A binder for this site on the acidobacterial large ribosomal subunit protein uL29 has to cover helices and loops on which small and hydrophobic side chains lie among charged ones. The chemical problem is to bury the nonpolar surface while leaving the polar groups with partners or water. All structures and binding changes described here are predictions from a computational model, not observations.

The target sequence is: MKKKERQVLAQQGEADLAEREKQLKESAWKLRLQKATGQLENPSRLKVVRRDLARVQTYRRALELARTEGK

The starting nanobody is: QVQLQESGGGLVQAGGSLRLSCAASGSLASLYVMGWYRQAPGKEREFVATILGSRITLYADSVKGRFTISRDNAKNTVYLQMNSLKPEDTAVYYCAVLQLTVSGTLTVKRYWGQGTQVTVSS

This is the structural model for those sequences.
Amino acid sequence: MKKKERQVLAQQGEADLAEREKQLKESAWKLRLQKATGQLENPSRLKVVRRDLARVQTYRRALELARTEGK
Amino acid sequence: QVQLQESGGGLVQAGGSLRLSCAASGSLASLYVMGWYRQAPGKEREFVATILGSRITLYADSVKGRFTISRDNAKNTVYLQMNSLKPEDTAVYYCAVLQLTVSGTLTVKRYWGQGTQVTVSS
């Protein structure tokens, strides 16, 4: 990932993480369907999407914990 | 063990600005968020802003557009730029670090600073 692209992504807020999670869940679902029907040419794509999804979910949980800690 | 030191509080007139700093020292895990909280007399401590990494931010609705959280990763220092201050912003402001460890379950360690007083006069 280029330094400029990493800096742009780092400026994204929680709403952008939520949208990215939604997109990654949809991609994972589509790739699982392709695998089940024998249409998935590159199985590593599903592994990458799952890893990215887990990272985004962890980041979202961290922000939620911080937001609710003040109570 | 993480230790936090806030600075930059003080007395300011409504409409004014202040910049808070929080320096973290000690052993930080690879995944952590830093943030600001505030507590006015007789009220519960409330969330103000948090930052994950250098730029992923979240703000309380009451401060959006007026406050900006930022971070200097080289110094492990977080800042809160507070503009357009209102008397309702008067509180003790606390810096906090939440460290996260994932090993089957999510474990959170919490560290708090001593607080710095911000007083906004009308």
């Amino acid at each position: 990932m280029k330094k400029k692209e990493r800096q742009v992504l780092a400026q994204q807020g929680e709403a952008d993480l939520a949208e990215r999670e939604k997109q990654l869940k949809e991609s994972a679902w589509k790739l699982r369907l392709q695998k089940a029907t024998g249409q998935l040419e590159n199985p590593s794509r599903l592994k990458v999407v799952r890893r990215d999804l887990a990272r985004v979910q962890t980041y979202r949980r961290a922000l939620e914990l911080a937001r609710t800690e003040g109570k | 063990q993480v230790q936090l030191q806030e600075s930059g509080g003080g007395l300011v007139q409504a409409g004014g600005s202040l910049r808070l700093s929080c320096a973290a020292s000690g052993s930080l895990a690879s995944l952590y968020v830093m943030g600001w909280y505030r507590q006015a007399p007789g009220k519960e401590r409330e969330f103000v802003a948090t930052i994950l990494g250098s730029r992923i931010t979240l703000y309380a609705d009451s401060v959006k557009g007026r406050f900006t959280i930022s971070r200097d990763n080289a110094k492990n220092t977080v800042y809160l730029q507070m503009n357009s201050l209102k008397p309702e912003d008067t509180a003790v402001y606390y810096c906090a670090v939440l460290q996260l460890t994932v090993s089957g379950t999510l474990t959170v360690k919490r560290y708090w600073g001593q607080g710095t007083q911000v007083t906004v006069s009308s």

Numbering is sequential along each chain, not by an antibody scheme. Every mutation is in the binder, and each variant is compared with its parent sequence, the best design up to that point.

## Variant 1: L100F

L100, in CDR3, rests against the target's helical A62. With L100F, the nanobody is predicted to bind better. The phenyl ring keeps A62 and reaches target L65, which also gains contact with binder L106 while losing binder L98. The larger side chain probably covers this nonpolar patch more fully. L100F enters the parent sequence.

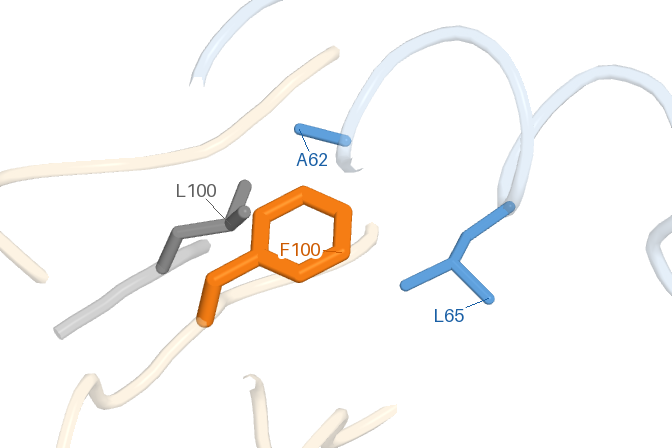
L100F beside target A62 and L65, with the old side chain gray, the new one orange and target residues blue. Throughout, dashed lines are the polar contacts of just the one model drawn; the text counts only contacts that most of the models share.

## Variant 2: I56W

In CDR2, I56 touches target G13, L17 and Y59. On replacing it with tryptophan, the modelled interface deteriorates. The indole retains those partners and adds D16, so the contacts alone do not explain the loss. The parent keeps isoleucine.

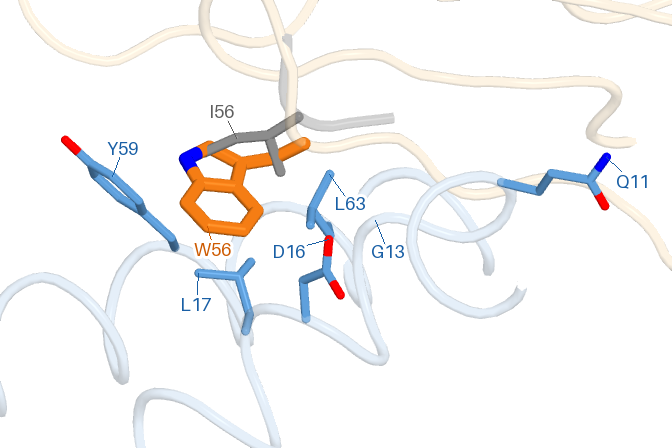
I56W with target G13, D16, L17 and Y59.

## Variant 3: L52S, R55Y, T57Y, R110A

In CDR2, L52 contacts target Y59 and L63, R55 lies against Q11, and T57 makes a backbone hydrogen bond with E14. R110, in CDR3, forms a salt bridge with target E69. Mutated together, they give a variant predicted to bind much worse, with no reliable placement on the target. Losing a hydrophobic side chain and a charge pair could both matter, but the effects cannot be separated.

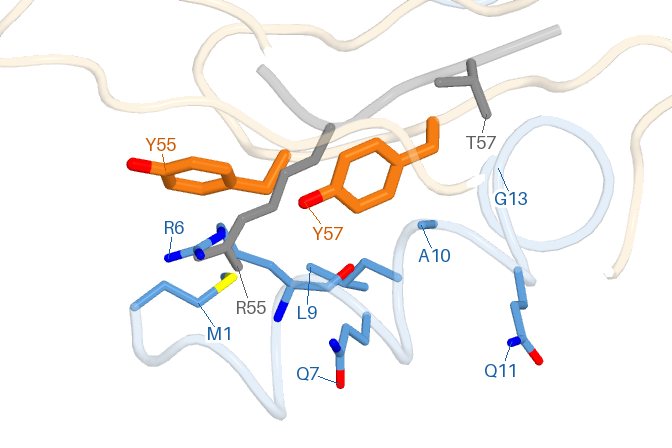
T57Y and R55Y near target L9, A10, Q11 and G13.

## Variant 4: L58S

L58 of CDR2 lies against target E14, L63 and R67. L58S is predicted to be harmful. Serine hydrogen-bonds to E14 and R67, and the backbone of the binder's own Y59 also bonds to R67. However, the L63 contact disappears, and binder F47 and T50 lose target A66. Polar bonds that compete with water seem a poor exchange for this nonpolar packing.

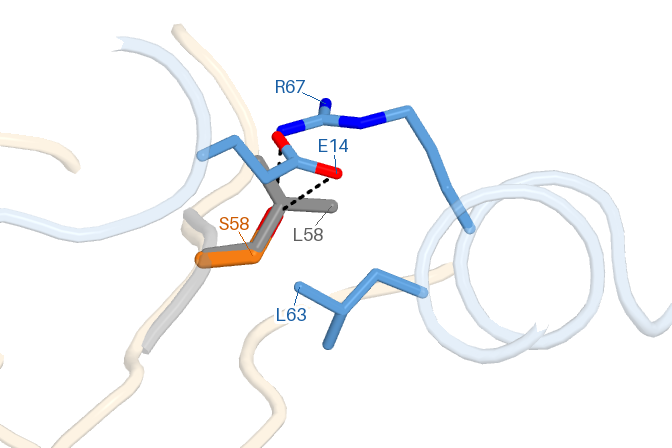
L58S with target E14, L63 and R67.

## Variant 5: T50Y, L58N, L98I, L106F

T50 in CDR2 and L98 in CDR3 both touch target A66, and L58 meets E14, L63 and R67. L106, in CDR3, stretches over target T58, R61, A62 and L65. With these mutations the modelled interface deteriorates sharply, and no dependable bound structure emerges. So much of the packing against the helix changes at once that no single cause can be assigned.

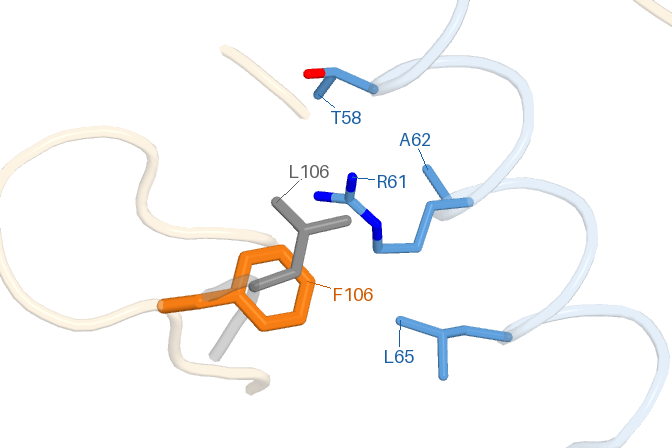
L106F against target T58, R61, A62 and L65, superimposed on the parent's pose.

## Variant 6: L98V

Valine is shorter than the leucine that touches target A66, and it branches nearer the backbone. L98V alone is predicted to be very harmful. The binder's position becomes too uncertain to assign contacts, but a plausible reading is that valine cannot fill the space beside the small alanine.

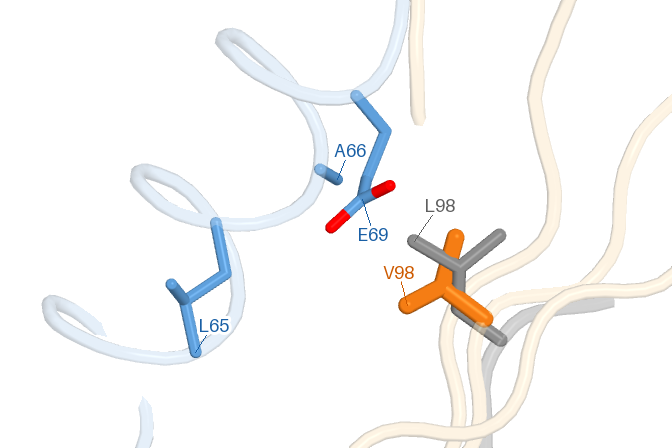
L98V near target L65, A66 and E69.

## Variant 7: L98F

Here the same leucine beside target A66 is enlarged to phenylalanine. This variant is predicted to bind much worse. The ring touches A66 and E69, and binder V33 settles against target A62, L63 and A66. Meanwhile binder F47 and T50 lose A66, and binder T57 loses its backbone bond to E14. The ring appears to shift the whole binder. Taken with L98V, this suggests that position 98 needs leucine's shape as well as its hydrophobicity.

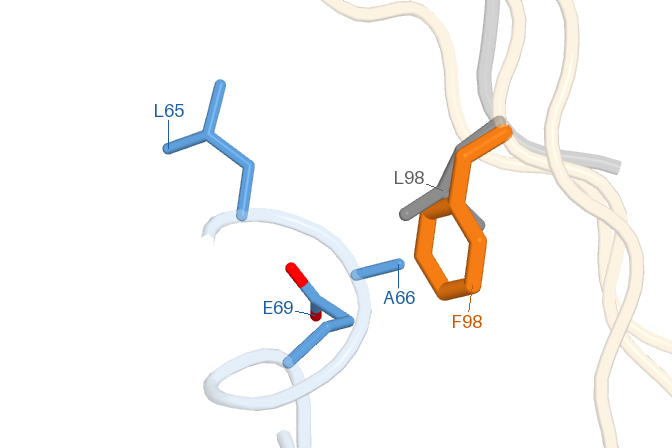
L98F near target L65, A66 and E69.

## Variant 8: T50N

T50N puts an amide in place of the threonine that contacts target A66. The modelled interface deteriorates severely, leaving no trustworthy binding geometry. Threonine can offer a methyl group to alanine, whereas asparagine may bring polar atoms to a surface that cannot hydrogen-bond with them.

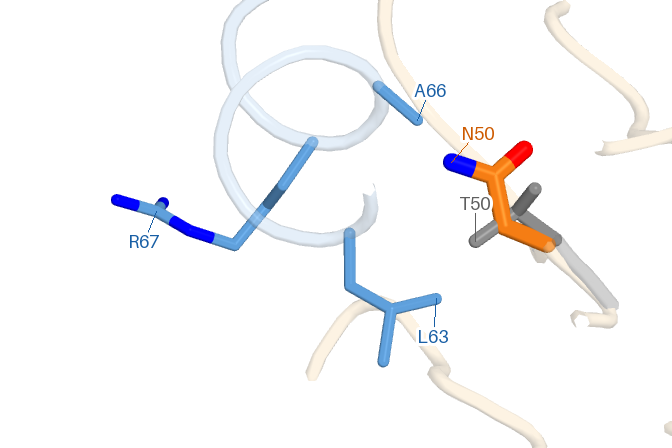
T50N near target L63, A66 and R67, placed on the parent's pose.

## Variant 9: R55G, F100I, S103T, T105G

R55 touches target Q11 and F100 covers A62 and L65, while S103 and T105 in CDR3 have no lasting target contact. The combination is predicted to be very harmful, and the complex is poorly defined. Removing the ring that helped in variant 1 is a likely contributor, although the new glycines could also loosen the loops.

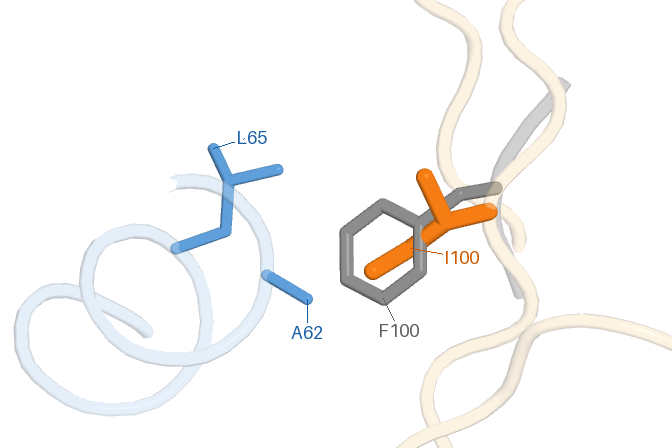
F100I beside target A62 and L65.

## Variant 10: I56D, L58N, F100V, L106T

Each of these mutations shrinks a hydrophobic side chain or makes it polar. I56 contacts target G13, L17 and Y59, L58 contacts E14, L63 and R67, and F100 and L106 share A62 and L65. The variant is predicted to bind far worse and finds no convincing orientation. Nonpolar coverage is probably lost in both CDR2 and CDR3, and D56 may also be repelled by target D16.

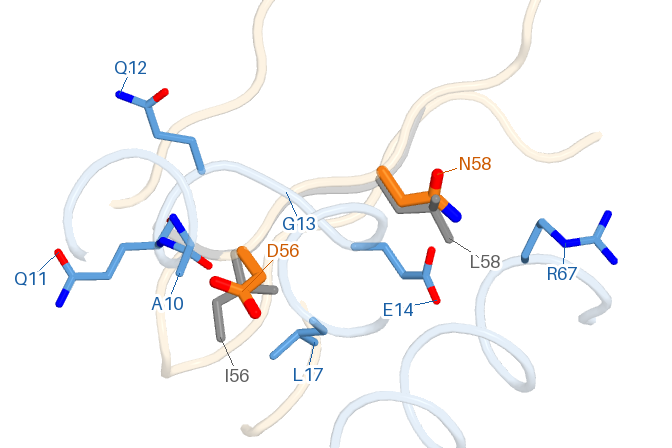
I56D and L58N near target G13, E14, L17 and R67, overlaid on the parent's pose.

## Variant 11: V33A, R55G, I56W, T57Y

V33, in CDR1, only grazes target L63 and A66. R55 touches target Q11, I56 meets G13, L17 and Y59, and T57 bonds to the E14 backbone. With all of them mutated, the modelled interface improves.

A33 makes no steady contact, and G55 just brushes target Q12. W56 lies against Q12, D16, L17 and Y59. Y57 keeps the backbone bond to E14, adds one to Q12, and rests on Q12 and G13. Binder S54 also gains contact with target Y59.

Since I56W alone is predicted to be harmful, its value seems to depend on context. Glycine may let CDR2 bend to seat the aromatic rings, but no mutation can be credited individually. The whole set passes into the parent sequence.

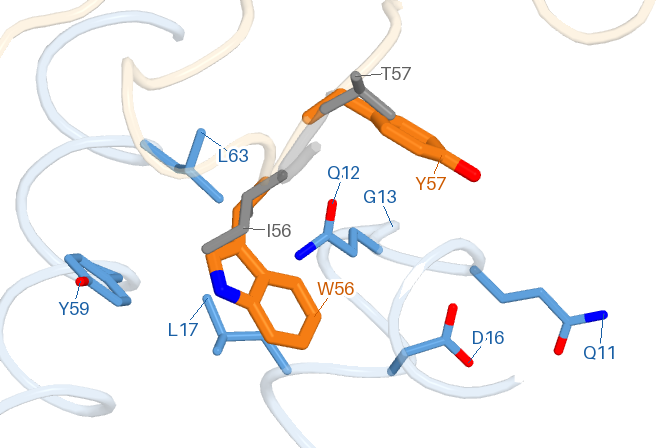
I56W and T57Y with target Q12, G13, D16, L17 and Y59.

## Variant 12: V102A

V102, in CDR3, makes only glancing contact with target T58. V102A is predicted to be harmless, with binding about unchanged. Alanine has no persistent partner, which suggests that this position is peripheral. The parent retains valine.

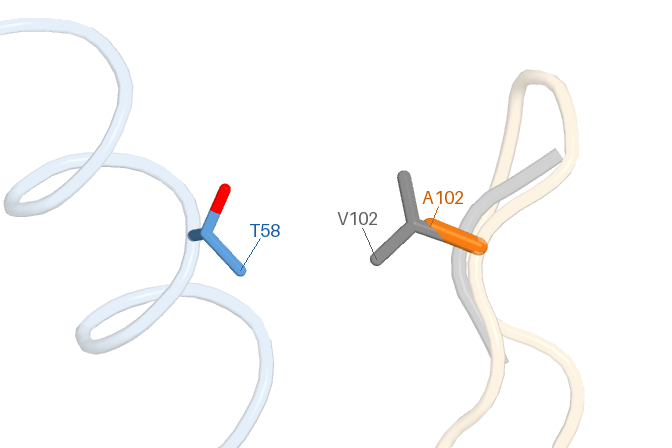
V102A near target T58.

## Variant 13: G55Y, W56E, Y57R, F100K

G55 skims target Q12, W56 and Y57 cover the region from Q12 to L17, and F100 sits over A62 and L65. Enlarging the glycine and exchanging the rings for charges gives a variant predicted to bind much worse, with no credible docking arrangement. Charged groups are costly to remove from water and probably suit the surfaces around target L17 and L65 poorly, though the individual effects are unresolved.

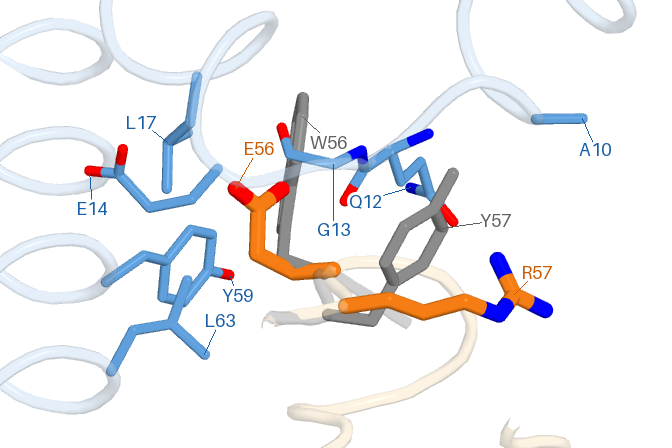
W56E and Y57R near target Q12, G13, E14, L17 and Y59, shown on the parent's pose.

## Variant 14: G55F

G55F adds a ring where glycine scarcely reaches target Q12. The mutation is predicted to be harmful. F55 touches target L9, binder Y57 gains packing and a hydrogen bond at Q11, and binder L52 reaches A62, but binder S54 loses target Y59. These gains may come at the price of a less favorable CDR2 conformation, since glycine permits backbone angles that phenylalanine does not.

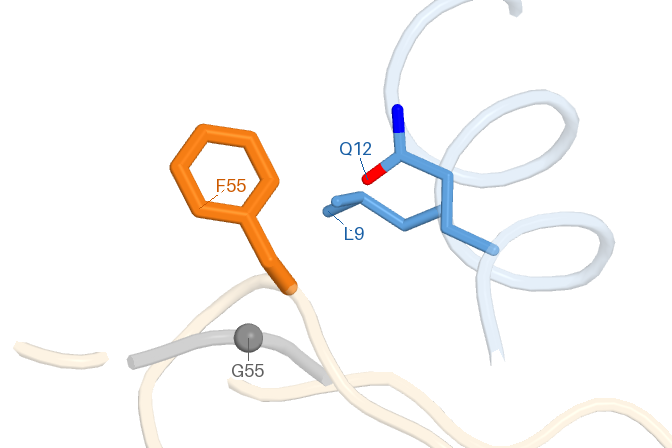
G55F near target L9 and Q12, with the parent binder laid onto the variant's pose.

## Variant 15: L52I

L52, which contacts target Y59 and L63, is replaced by its isomer isoleucine. The nanobody is predicted to bind worse. I52 keeps the same partners, yet nearby S54 loses target Y59. Branching closer to the backbone may nudge the loop out of position.

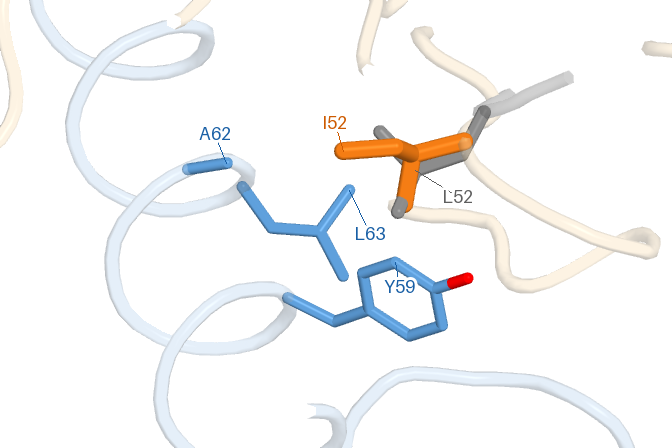
L52I with target Y59, A62 and L63.

## Variant 16: L52Y

Tyrosine now replaces the leucine against target Y59 and L63. The modelled interface deteriorates greatly, and the binder can no longer be placed with confidence. The ring is probably too bulky for a site that, judging from L52I, is sensitive even to branching.

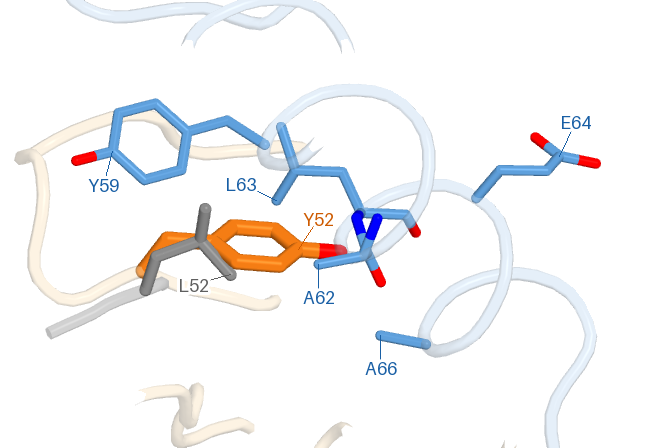
L52Y near target Y59, A62 and L63, superimposed on the parent's pose.

## The resulting design

The best design is variant 11, which carries V33A, R55G, I56W, T57Y and L100F. It is predicted to bind far better than the starting nanobody, although confidence in its modelled interface is only moderate.

Its sequence is: QVQLQESGGGLVQAGGSLRLSCAASGSLASLYAMGWYRQAPGKEREFVATILGSGWYLYADSVKGRFTISRDNAKNTVYLQMNSLKPEDTAVYYCAVLQFTVSGTLTVKRYWGQGTQVTVSS

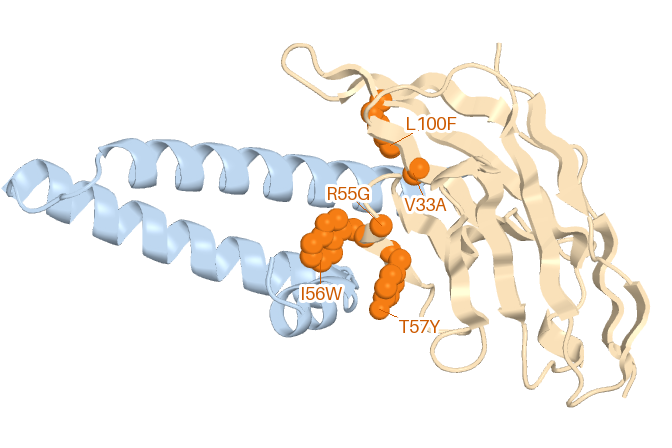
The final complex, with the target pale blue, the binder pale orange and the side chains that differ from the start as orange spheres.

The predictions favor closely fitted nonpolar side chains along the target helix from Y59 to A66. In the binder, this means leucine at 52, 58 and 98, threonine at 50, and phenylalanine at 100, which shares target A62 and L65 with L106. At the target's Q12 to L17, they favor G55, W56 and Y57 as a set, introduced along with A33, supplying aromatic surface and backbone hydrogen bonds. Binder Y37, F47, W112 and the salt-bridging R110 cover the region from target A66 to E69, though none is tested alone.

The changes to avoid, according to the predictions, are polar replacements at binder positions 50 and 58, reshaping of the leucines at 52 and 98, and a bulky ring in place of G55. Extra contacts are no guarantee of better predicted binding, particularly when they displace packing elsewhere.